# Fitting an antibody Fv to a DUF6881 protein

The site on this bacterial DUF6881 domain-containing protein posed a mixed chemical problem. Aromatic and aliphatic side chains lay among carboxylates and a few basic groups, so an antibody had to cover greasy surface without stranding charges away from water.

Target sequence: MKYLMIDWIHNFSDEPIKIYSEIDEQRNEIRKVELFRDGKIGYATETIEFGGCRLSIYPIPEIEEIATDPQFKPIEITKEEFEKVWQSRVKIECENI

Starting Fv: VH: QVQLQESGPGLVKPSETLSLTCTVSGFSNFYNAWHWVRQAPGKGLEWLGVIWGSKYTIYNTPFTSRLTISVDTSKNQFSLKLSSVTAADTAVYYCARDSNGALDHWGQGTLVTVSS VL: EIVLTQSPDFQSVTPKEKVTITCRASQSIRDYLHWYQQKPDQSPKLLIKHASTLASGIPSRFSGSGSGTDFTLTINSLEAEDAATYYCQQIGRGLLTFGQGTKLEIK

All structures and binding effects here were computed, and would need experiments to confirm them. HC and LC mark the binder's heavy and light chains, and unprefixed residues belong to the target. Numbering is sequential along each chain, not by an antibody scheme. Each design was made from the incumbent, the best so far.

## Design 1: HC V50→Y and HC G53→K

Basically, HC V50→Y with HC G53→K pushed predicted binding sharply downward. In CDR-H2, the tyrosine still packed against Y58, and the lysine lay along P61 and E65. However, hydrogen bonds from HC H35 to Y58 and HC S54 to E65 disappeared, suggesting that the added bulk displaced its neighbours.

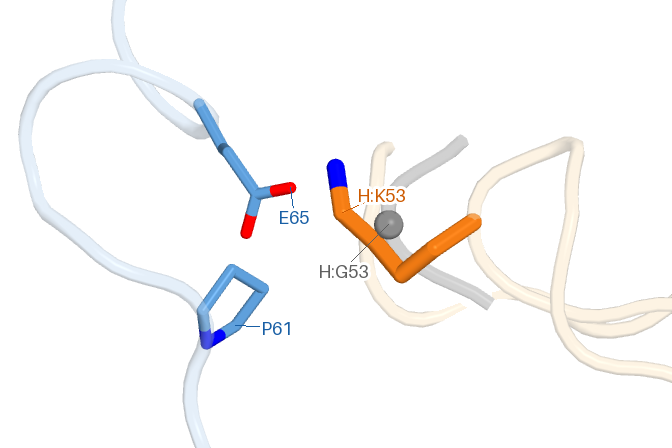
HC G53→K beside P61 and E65, with the old residue gray, the new one orange and target residues blue. These views use one predicted model apiece and draw its polar contacts as dashes; the description keeps to bonds found in a majority of the models.

## Design 2: HC A33→L and HC G53→Y

Where HC A33→L and HC G53→Y were made, modelled affinity slipped. The CDR-H1 leucine kept alanine's contact with Y58, while the tyrosine only grazed T68. HC H35 and HC V50 both let go of Y58, perhaps through crowding.

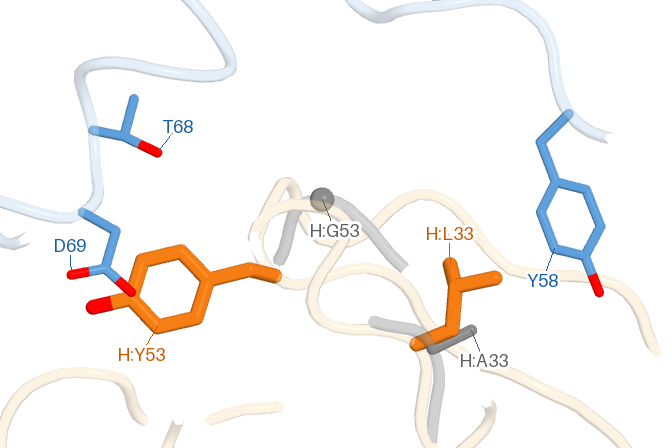
HC G53→Y and HC A33→L near Y58, T68 and D69, with the old binder laid onto the new pose.

## Design 3: HC W52→I and LC Y32→D

Relative to the incumbent, HC W52→I with LC Y32→D made the computed interaction much weaker. Isoleucine still met Y58 but, lacking the indole ring and its NH, lost the packing and backbone hydrogen bond at P59. The CDR-L1 aspartate's new salt bridge to R54 apparently could not compensate.

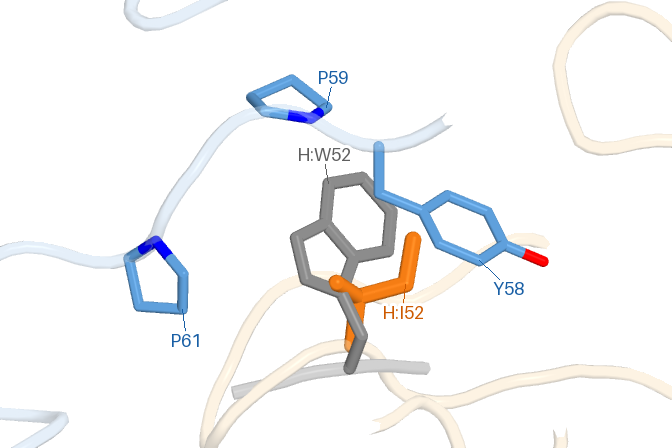
HC W52→I beside Y58, P59 and P61.

## Design 4: HC W52→I and HC Y56→I

Once it carried HC W52→I and HC Y56→I, the Fv was predicted to bind more loosely. The tryptophan's hold on P59 went again, as did the tyrosine's packing against P61. Flat rings probably suited these prolines better than branched side chains did.

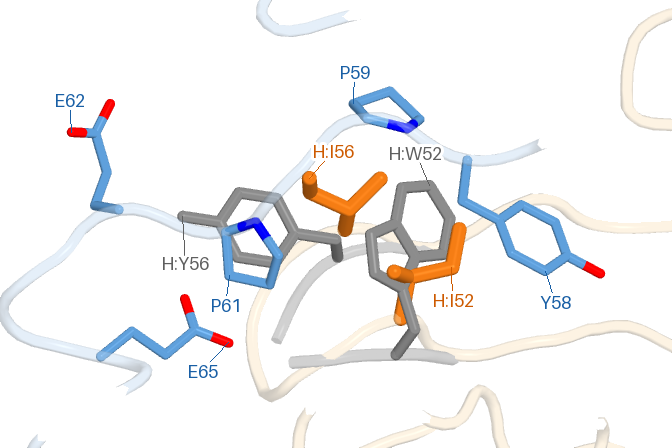
HC W52→I and HC Y56→I near Y58, P59 and P61.

## Design 5: HC N100→R and LC G94→R

With HC N100→R and LC G94→R, expected affinity rose above the incumbent's. The CDR-H3 arginine traded backbone hydrogen bonds at L55 and I57 for a salt bridge to E34. In CDR-L3, where glycine had made no lasting contact, arginine lay across I57, Y58 and P59, hydrogen bonding to N28 and the I57 backbone. The pose also shifted, further blurring the credit. Both mutations were carried forward.

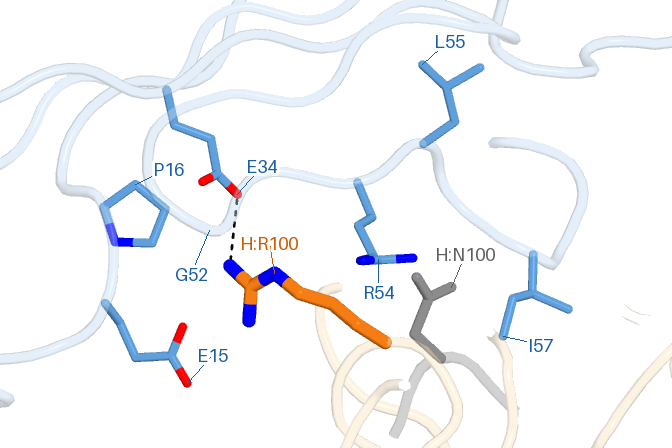
HC N100→R among E15, E34, L55 and I57.

## Design 6: HC F27→I and HC R100→K

HC F27→I with HC R100→K drove computed binding downward. The CDR-H1 position gained packing against F12 but gave up its backbone hydrogen bond to Q71. Lysine reached G52 and R54 without bridging to E34, so positive charge alone may not have replaced arginine's broad guanidinium group.

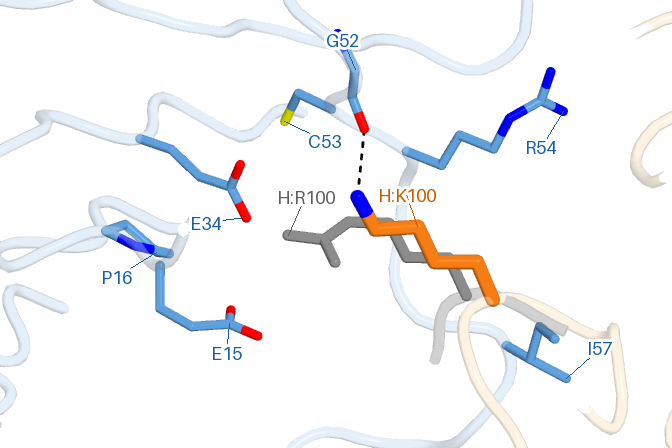
HC R100→K near E34, G52 and R54.

## Design 7: HC Y31→N and HC I58→V

Where HC Y31→N and HC I58→V were introduced, predicted affinity fell steeply. The tyrosine had covered W8, P16 and I19 while hydrogen bonding to K32 and E34; asparagine merely brushed I19. Since HC I58 had hardly reached Y58, the lost ring was the likelier cause.

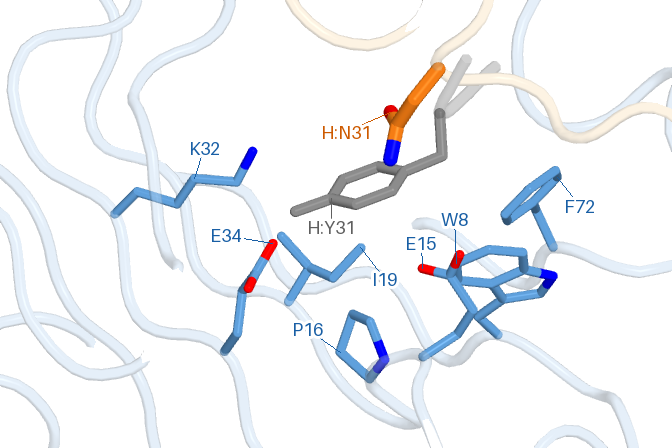
HC Y31→N among W8, P16, I19, K32 and E34.

## Design 8: HC F27→Y and HC H35→Q

Against the incumbent, HC F27→Y with HC H35→Q weakened the modelled interaction. The tyrosine exchanged the Q71 hydrogen bond for packing against W8 and F12, and glutamine hydrogen bonded to Y58, which histidine had only skimmed. HC Y31 meanwhile lost P16 and E34, possibly outweighing those gains.

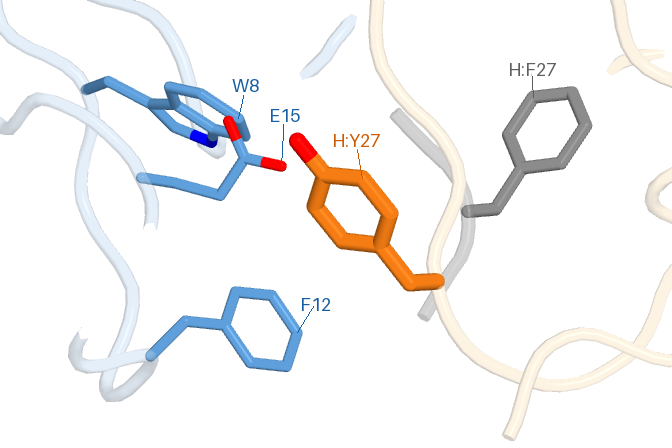
HC F27→Y beside W8, F12 and E15.

## Design 9: HC V50→W and LC H50→E

Given HC V50→W and LC H50→E, the Fv was expected to bind far more loosely. Tryptophan packed against Y58 as valine had, perhaps with too little room. The CDR-L2 glutamate lost histidine's contact with R54 and formed no salt bridge, despite its complementary charge.

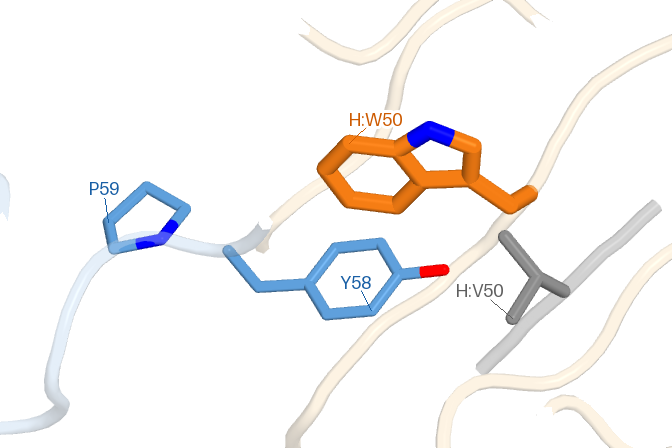
HC V50→W beside Y58 and P59.

## Design 10: HC S54→N and LC R30→N

The computed affinity of the HC S54→N, LC R30→N variant sank below the incumbent's. Serine had held E65 through both backbone and hydroxyl, whereas asparagine turned to T68. The CDR-L1 mutation removed a possible repulsion from R54, but also a salt bridge to E49. Releasing either carboxylate could have been costly.

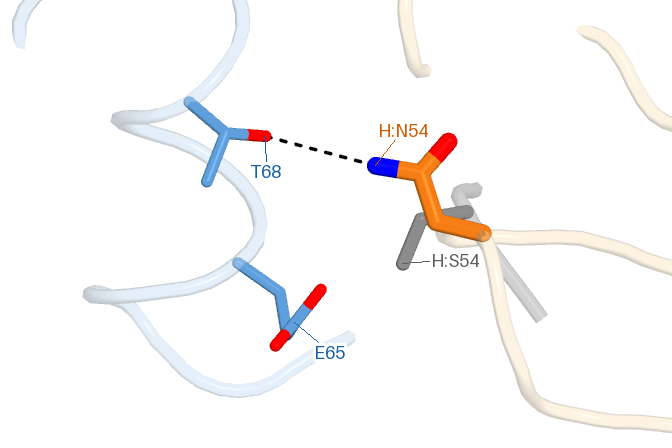
HC S54→N near E65 and T68.

## Design 11: HC S28→M and HC S54→N

Basically, HC S28→M with HC S54→N lowered predicted binding. Methionine stayed as peripheral as the serine it replaced, while asparagine again abandoned E65, this time for Y58. The pose shifted, and HC A33 and HC V50 came off Y58. The repeated decline suggested that the small serine fitted E65 better.

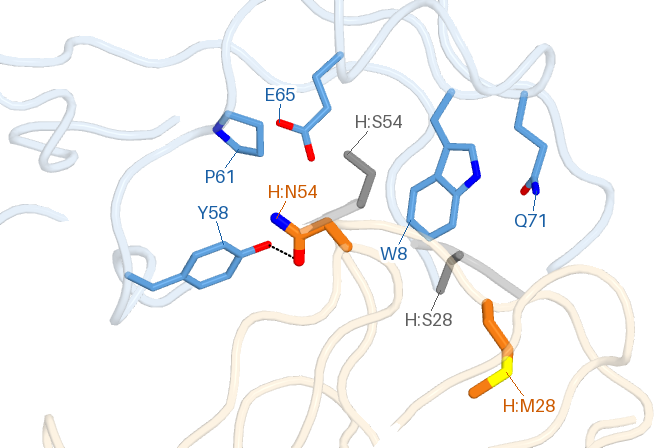
HC S54→N and HC S28→M with W8, Y58, E65 and Q71.

## Design 12: HC N32→Y and HC D98→E

Where HC N32→Y and HC D98→E were made, modelled affinity climbed. Asparagine had scarcely reached W8 and E15; tyrosine packed against the former and hydrogen bonded to the latter. In CDR-H3, the longer glutamate kept the Y58 hydrogen bond and added packing. Either may have filled slack space, and both joined the incumbent.

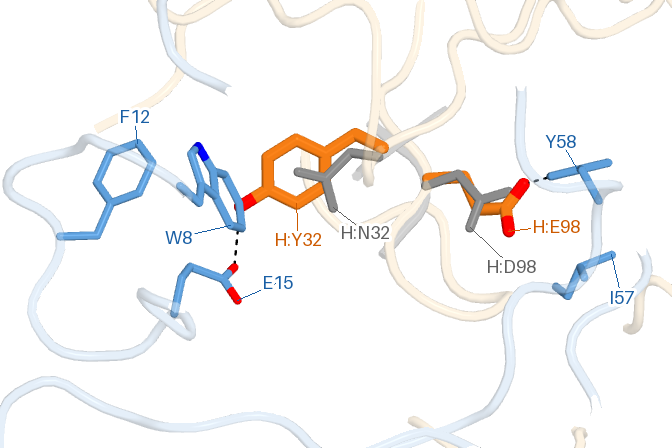
HC N32→Y and HC D98→E with W8, E15 and Y58.

## Design 13: HC Y31→H and HC G101→R

Relative to the new incumbent, HC Y31→H with HC G101→R made the predicted interaction neither clearly stronger nor weaker. Histidine left P16 and I19 but kept W8, and hydrogen bonded to E15 instead of E34, plausibly an adequate substitute. The CDR-H3 arginine only skirted L55 and I57. Neither mutation was kept.

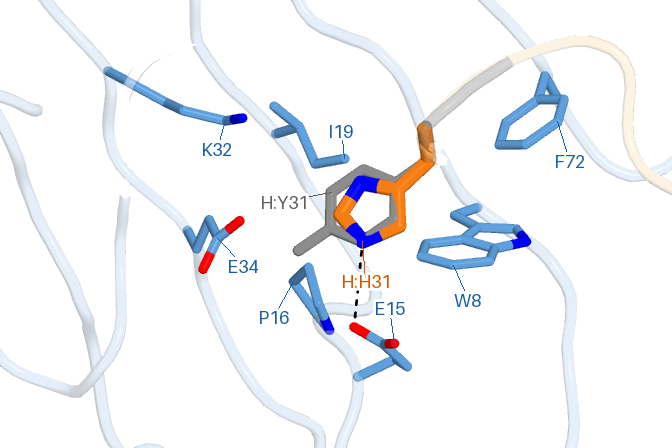
HC Y31→H among W8, E15, P16, I19 and E34.

## Design 14: HC S28→K and HC F30→Y

With HC S28→K and HC F30→Y in place, the Fv was computed to bind much as before. Tyrosine occupied phenylalanine's seat among I6, I60, P61, I66 and F72. Lysine extended serine's F72 contact to W8 and Q71, perhaps offset by loss of the salt bridge that HC R100 now made with E15. The incumbent stood.

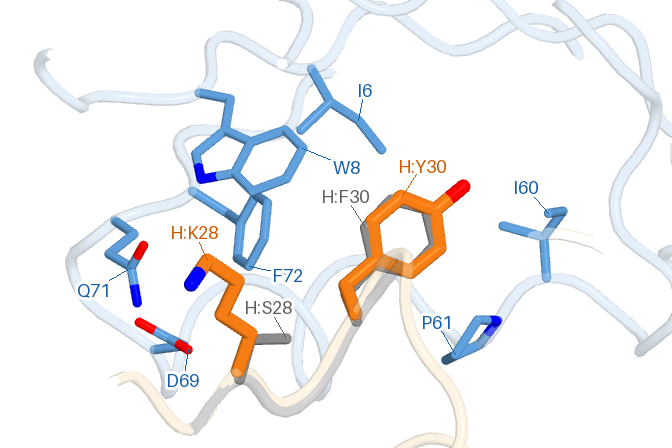
HC F30→Y and HC S28→K with I6, W8, I60, Q71 and F72.

## Design 15: HC Y31→I and LC H50→Q

The expected affinity of the HC Y31→I, LC H50→Q variant stayed about level, leaving the incumbent in place. Isoleucine lost the E34 hydrogen bond but covered W8, I19 and F72, hinting that packing mattered more here. Glutamine swapped contact with R54 for a hydrogen bond to E49.

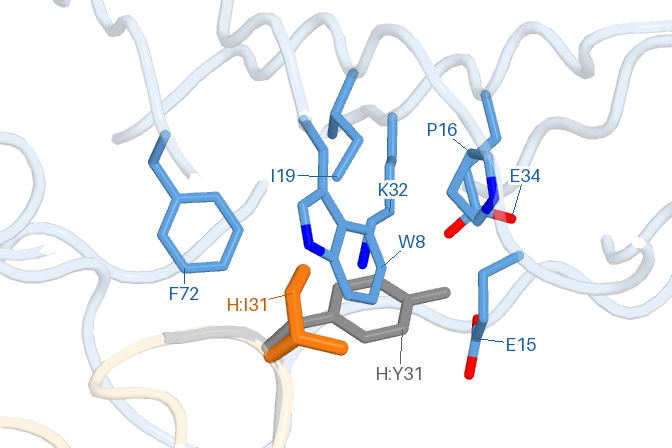
HC Y31→I among W8, I19, E34 and F72.

## Design 16: HC Y32→F and LC R94→G

HC Y32→F with LC R94→G moved predicted binding essentially nowhere, and neither was retained. Phenylalanine kept W8 and replaced the E15 hydrogen bond with packing against F12 and E15. Glycine surrendered all the arginine's contacts, while LC I91 settled against I57. Either those contacts were worth little or the new packing compensated.

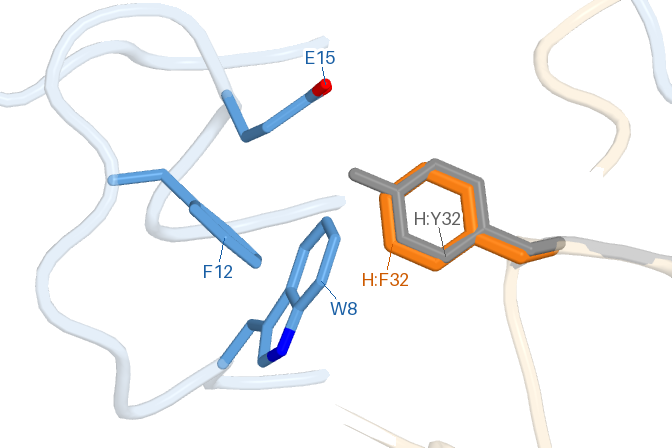
HC Y32→F beside W8, F12 and E15.

## Design 17: HC G53→W and LC R94→N

Where HC G53→W and LC R94→N were made, computed affinity slipped. Tryptophan covered P61, E65 and I66 and hydrogen bonded to E65, but HC S54 lost part of its grip there. Asparagine shed the arginine's contacts, as glycine had without a net penalty, so suspicion fell on the tryptophan.

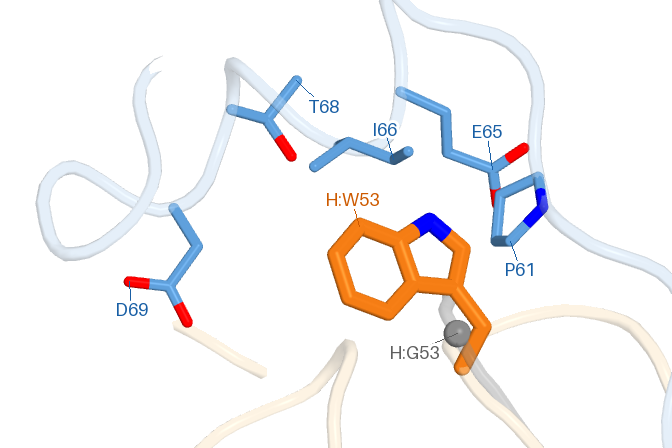
HC G53→W near P61, E65 and I66.

## The resulting Fv

Design 12 was the best overall, combining HC N32→Y, HC D98→E, HC N100→R and LC G94→R. It was predicted to bind far better than the starting Fv, through a confidently modelled interface.

Final Fv: VH: QVQLQESGPGLVKPSETLSLTCTVSGFSNFYYAWHWVRQAPGKGLEWLGVIWGSKYTIYNTPFTSRLTISVDTSKNQFSLKLSSVTAADTAVYYCARESRGALDHWGQGTLVTVSS VL: EIVLTQSPDFQSVTPKEKVTITCRASQSIRDYLHWYQQKPDQSPKLLIKHASTLASGIPSRFSGSGSGTDFTLTINSLEAEDAATYYCQQIGRRLLTFGQGTKLEIK

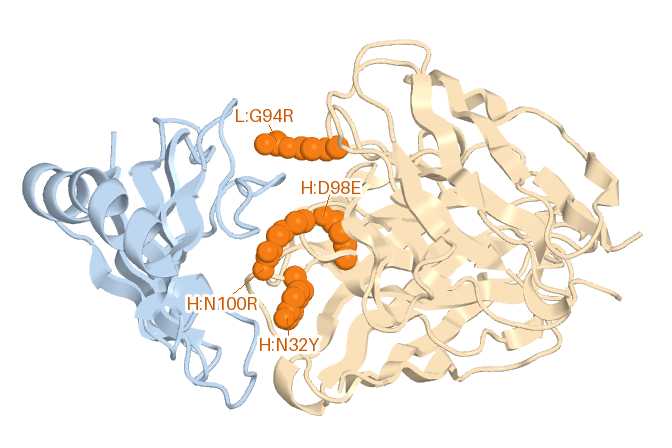
The whole final complex, with the target pale blue, the binder pale orange and side chains that differ from the start as orange spheres.

## What this target wanted

Because mutations came in pairs, preferences at single positions remained inferences. In CDR-H1, the predictions favored an aromatic ring at HC 30 against I6, I66 and F72, another at HC 32 against W8, and a ring or sizeable hydrophobe at HC 31 rather than asparagine. Both designs that replaced HC F27 fared worse.

Along the stretch from Y58 to E65, they favored aromatic HC W52 and HC Y56 beside compact HC A33, HC V50, HC G53 and HC S54. In CDR-H3, they favored glutamate at HC 98 to reach Y58 and arginine at HC 100 near E15 and E34. The light chain supplied charged partners for E49 and R54, while LC R94 looked replaceable.

Above all, the predictions argued against removing the HC W52 indole or enlarging the small CDR-H2 residues, even when a larger side chain made new contacts.